Interviewer: What surface does this nanobody cover?

Designer: A helical face of a Vibrio vulnificus protein with a lysozyme inhibitor LprI-like N-terminal domain, where hydrophobic and charged side chains mingle. All structures and binding effects here come from computation, not measurement.

Interviewer: The target sequence is: MVNKILILLIIIYPRISYSIDNPDSPDYIANFTELSERYENEINNSKVNNVEILNAYNEYMLFLDEELNKSFLILKKKMTSENFLKLQQSQRQWILYRDMEFKLIESNWTRNNFGSSYRLSQFSYKSSVIKNRVIQLYYYANNY

The starting nanobody, numbered sequentially rather than by an antibody scheme, is: EVQLVESGGGLVQAGGSLRLSCVASGIEFSNFGLAWYRQPPGNERDWVATIGKFGTSYADSVKGRFTVSRDNAKNTLYLQMNSLEPEDTATYYCWDALEGIWGQGTLVTVSS

Mutations are always in the binder, beginning with F32L. In CDR1, F32 rests against target L68, N69, F72, Q91 and I95. Is predicted binding up, down or flat?

Designer: Sharply down. Leucine holds no steady contact, and neighboring N31 and G33 lose their hydrogen bonds to the target. The ring probably anchors the loop.

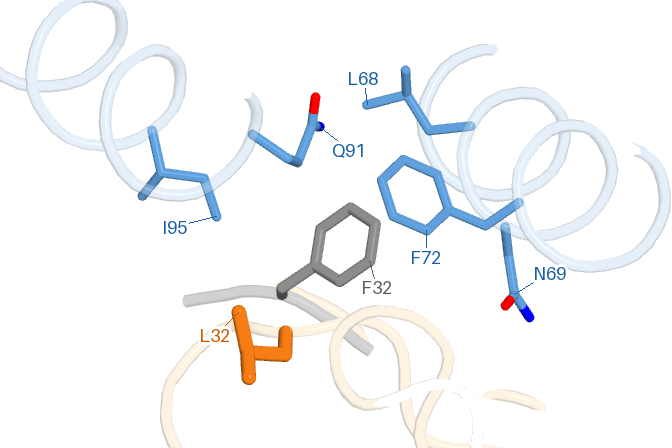
F32L beside target L68, N69, F72, Q91 and I95, with the old side chain gray, the new one orange and target residues blue. These views use one predicted model apiece and draw its polar contacts as dashes; the discussion ignores those that don't recur across predictions.

Interviewer: N31 hydrogen-bonds to target R98 and D99, while S57 in CDR2 grazes target E66. Would N31D+S57T strengthen the grip?

Designer: Yes, the predicted grip is stronger. D31 forms a salt bridge with target R98, despite the like charge of D99 nearby. T57 meets target L62 and hydrogen-bonds to E66. Either mutation could be responsible, and both enter the parent sequence, the best design so far.

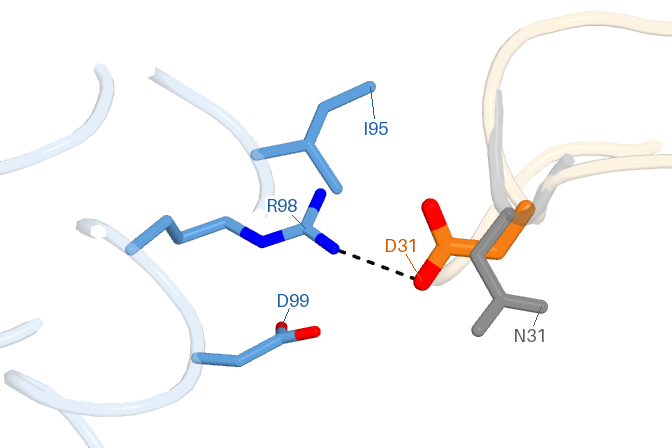
N31D near target I95, R98 and D99, with the old binder laid onto the new pose.

Interviewer: F54 in CDR2 lies against target M61, D65, F102 and I130. Is binding preserved with F54Y?

Designer: No, predicted binding is reduced. Tyrosine gains target L62 but leaves F102. The hydroxyl may shift the ring, though that alone is an uncertain explanation.

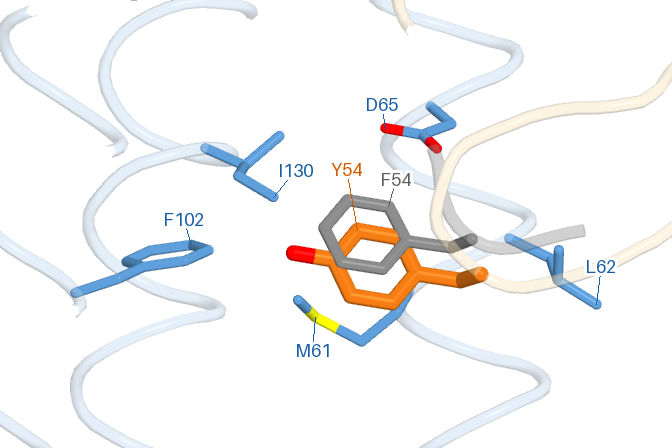
F54Y with target M61, L62, D65, F102 and I130.

Interviewer: K53 pairs with target D99, leans on R98 and F102, and makes a backbone hydrogen bond to D65. Which way does K53D go?

Designer: Far down, in the prediction. Aspartate only brushes target D65 and R98, and the binder's D31 loses its salt bridge. A short acid probably suits neither the reach required nor the acidic neighbors.

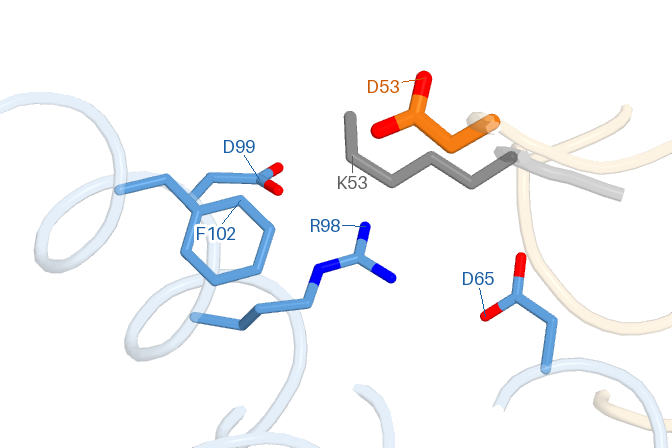
K53D with target D65, R98, D99 and F102.

Interviewer: G55 just skims target L62. Would G55R tighten the hold?

Designer: No, the modelled hold is much weaker. Arginine pairs with target E59 and presses on L62, but the binder's T57 loses packing against E66, and its E99 loses a hydrogen bond to Q88. The bulk may displace the binder.

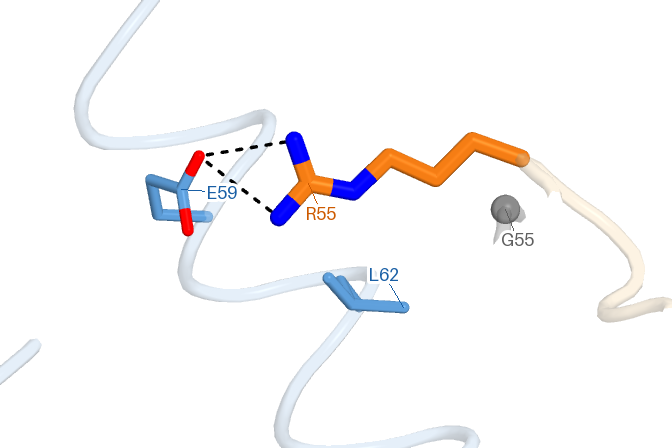
G55R with target E59 and L62.

Interviewer: F32 still occupies its patch around target L68, F72 and I95. Does binding survive F32L now that the parent sequence has N31D+S57T?

Designer: No, the predicted loss is large again. Leucine reaches only target L68, apparently too small to replace the ring.

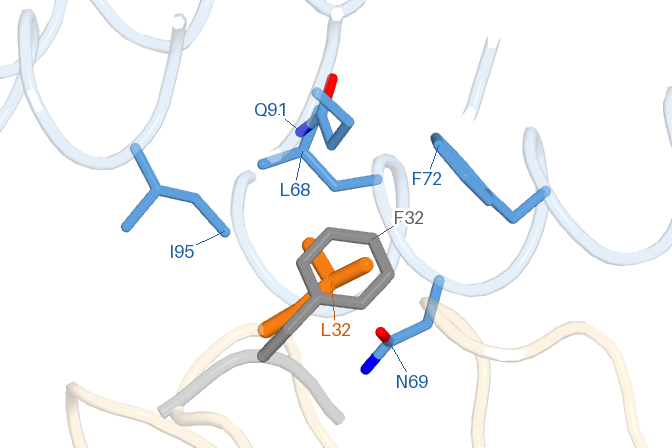
F32L with target L68, N69, F72, Q91 and I95.

Interviewer: In CDR3, A97 hardly reaches target N69 and F72. Up, down or flat after A97I?

Designer: Up, as computed. Isoleucine settles against target F72 and L73, and the binder's L98 also gains contact with F72. The larger side chain likely fills spare hydrophobic space. A97I joins the parent sequence.

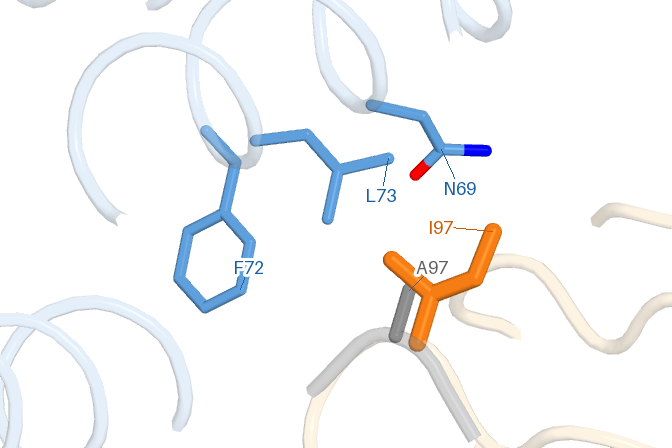
A97I with target N69, F72 and L73.

Interviewer: D31 pairs with target R98, close to D99. Would D31L strengthen binding?

Designer: No, it is predicted to weaken it. Leucine scarcely meets either residue. Although the binder's K53 regains a salt bridge to target D99, this charged spot seems to prefer a polar partner.

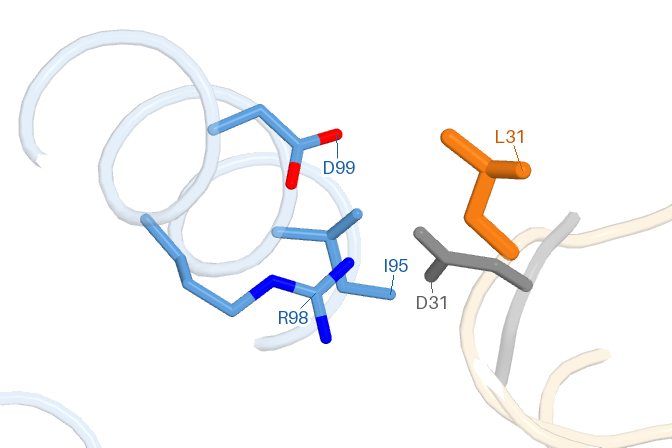
D31L with target I95, R98 and D99.

Interviewer: G100 in CDR3 has only glancing contact with target K76 and Q88. Is binding preserved with G100D?

Designer: Preserved and improved, by the prediction. Aspartate forms a salt bridge with target K76 and touches F84, plausibly using a charge that glycine cannot pair with. The parent sequence takes G100D.

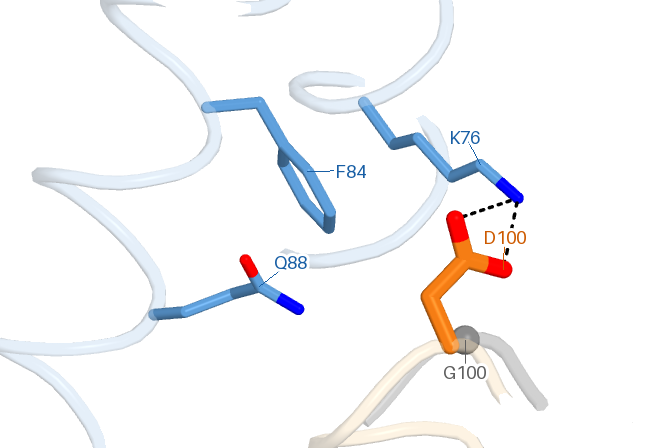
G100D with target K76, F84 and Q88.

Interviewer: Next is F32D+G52K+E99Y. F32 sits on its usual patch, G52 in CDR2 grazes target D65, and E99 in CDR3 bonds with target Q88 and R92. Where does binding go?

Designer: Steeply down in the prediction, with no reliable pose from which to read contacts. Replacing the ring with a charge is a suspect, given F32L, but the mutations' effects cannot be separated.

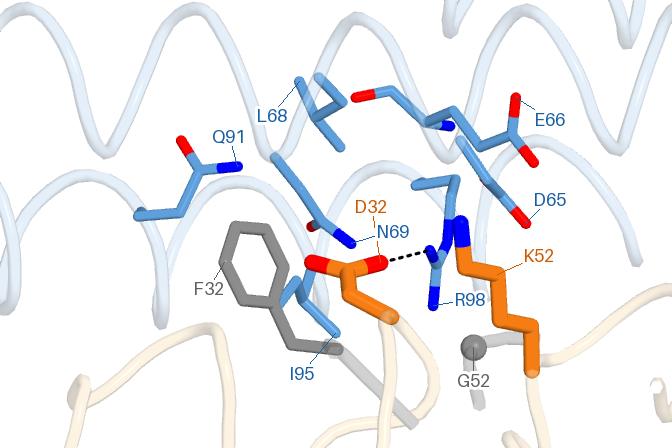
F32D and G52K with target D65, E66, L68, N69, Q91, I95 and R98.

Interviewer: F54 still touches target M61, D65, F102 and I130. Would F54L improve the grip?

Designer: No, the expected grip is weaker. Leucine keeps all but F102, and the binder's D31 loses its salt bridge while K53 gains one. A broad ring may cover this patch better.

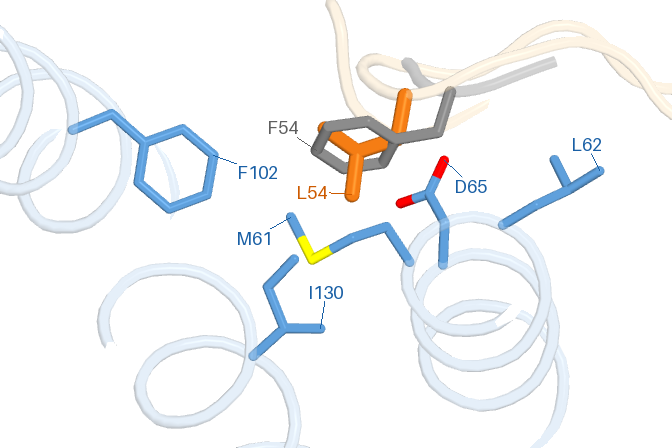
F54L with target M61, L62, D65, F102 and I130.

Interviewer: S30 in CDR1 has no steady target contact, and F54 sits as before. Does S30N+F54Y preserve binding?

Designer: Yes, predicted binding is essentially preserved, and the parent sequence stays. N30 makes no steady contact either, and Y54 again trades target F102 for L62. Losing F102 therefore isn't always costly, and the contacts don't explain why this mutant fares differently from F54Y alone.

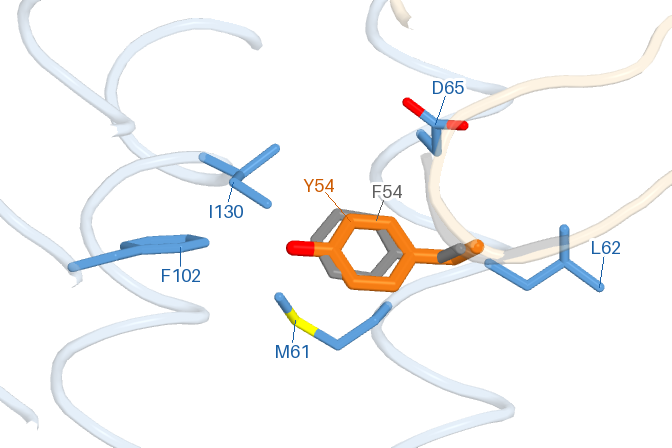
F54Y with target M61, L62, D65, F102 and I130.

Interviewer: Back to G55 and its light touch on target L62. Up, down or flat with G55A?

Designer: Down, as modelled. Alanine contacts target L62, D65 and E66, adding a backbone hydrogen bond to D65, yet the binder's T57 slips off L62. Since arginine also fares poorly, the loop may need glycine's small size or flexibility.

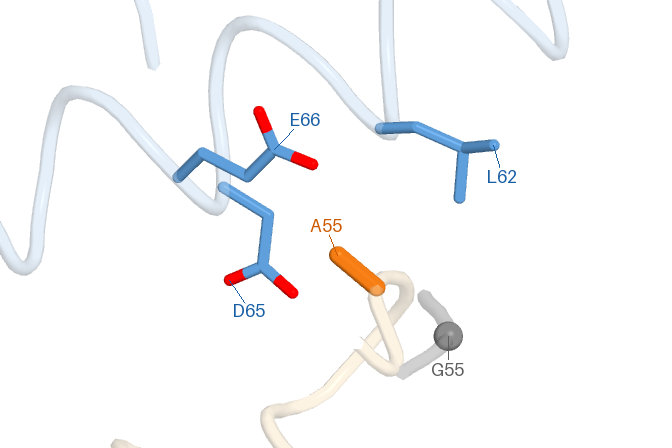
G55A with target L62, D65 and E66.

Interviewer: S30 has no steady partner, G52 only brushes target D65, and F54 holds its patch. Would S30N+G52Y+F54Y strengthen binding?

Designer: Yes, predicted binding strengthens, and all three enter the parent sequence. Y52 spreads across target L62, D65, E66 and N69. Y54 touches M61 and L62, its backbone bonding to D65, while N30 stays free. Because S30N+F54Y is neutral, the gain points to G52Y in this combination, probably through covering more helix.

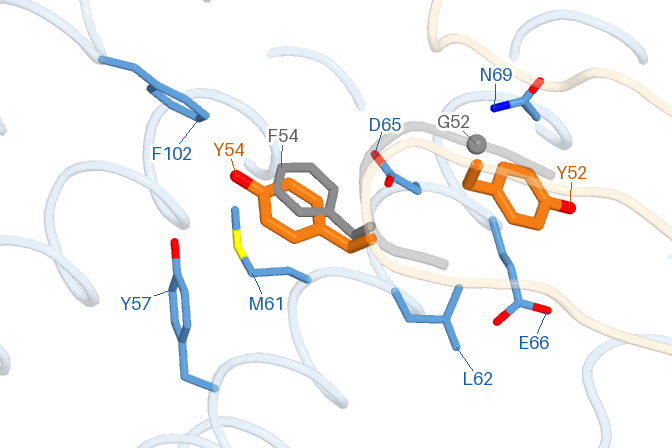
F54Y and G52Y with target Y57, M61, L62, D65, E66, N69 and F102.

Interviewer: The binder's T57 now rests on target L62 and E66. Is binding preserved with T57N?

Designer: Yes, the prediction is about the same. Asparagine swaps that packing for a hydrogen bond to E66, apparently an even trade. The parent sequence keeps threonine.

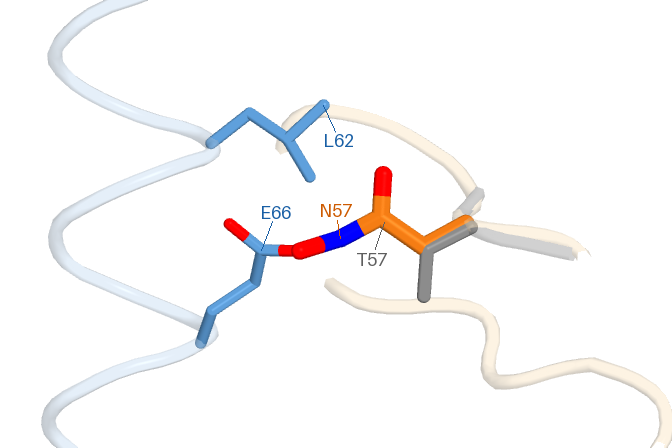
T57N with target L62 and E66.

Interviewer: Which design is best overall?

Designer: The one carrying S30N+N31D+G52Y+F54Y+S57T+A97I+G100D. It is predicted to bind far better than the starting nanobody, with a confidently modelled interface.

Its sequence is: EVQLVESGGGLVQAGGSLRLSCVASGIEFNDFGLAWYRQPPGNERDWVATIYKYGTTYADSVKGRFTVSRDNAKNTLYLQMNSLEPEDTATYYCWDILEDIWGQGTLVTVSS

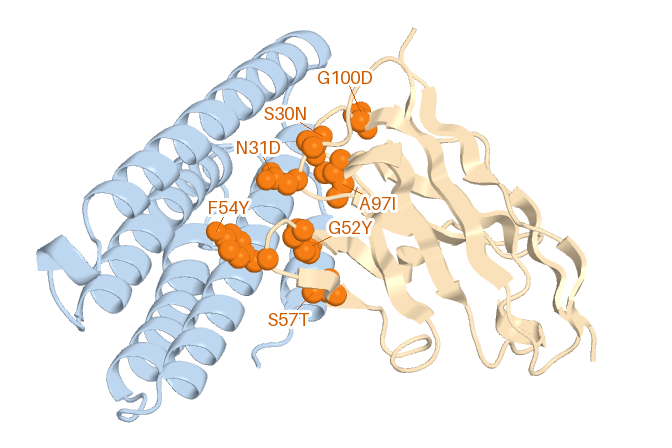
The final complex, with the target pale blue, the binder pale orange and side chains that differ from the start as orange spheres.

Interviewer: So what does this target want from a binder?

Designer: The predictions favor phenylalanine at binder position 32, against target L68, F72 and I95, with tyrosine at 52 and an aromatic ring at 54 along the helix bearing M61, L62 and D65. They favor hydrophobic packing around target F72 and L73, supplied by the binder's I97 alongside the unvaried W95 and L98.

Around that core, acids at binder positions 31, 99 and 100 meet target R98, R92 and K76, respectively. Position 53 is best left as lysine and 55 as glycine, while 57 accepts threonine or asparagine. The predictions argue against leucine at 31, 32 or 54, aspartate at 53, and added bulk at 55, even when it brings new contacts.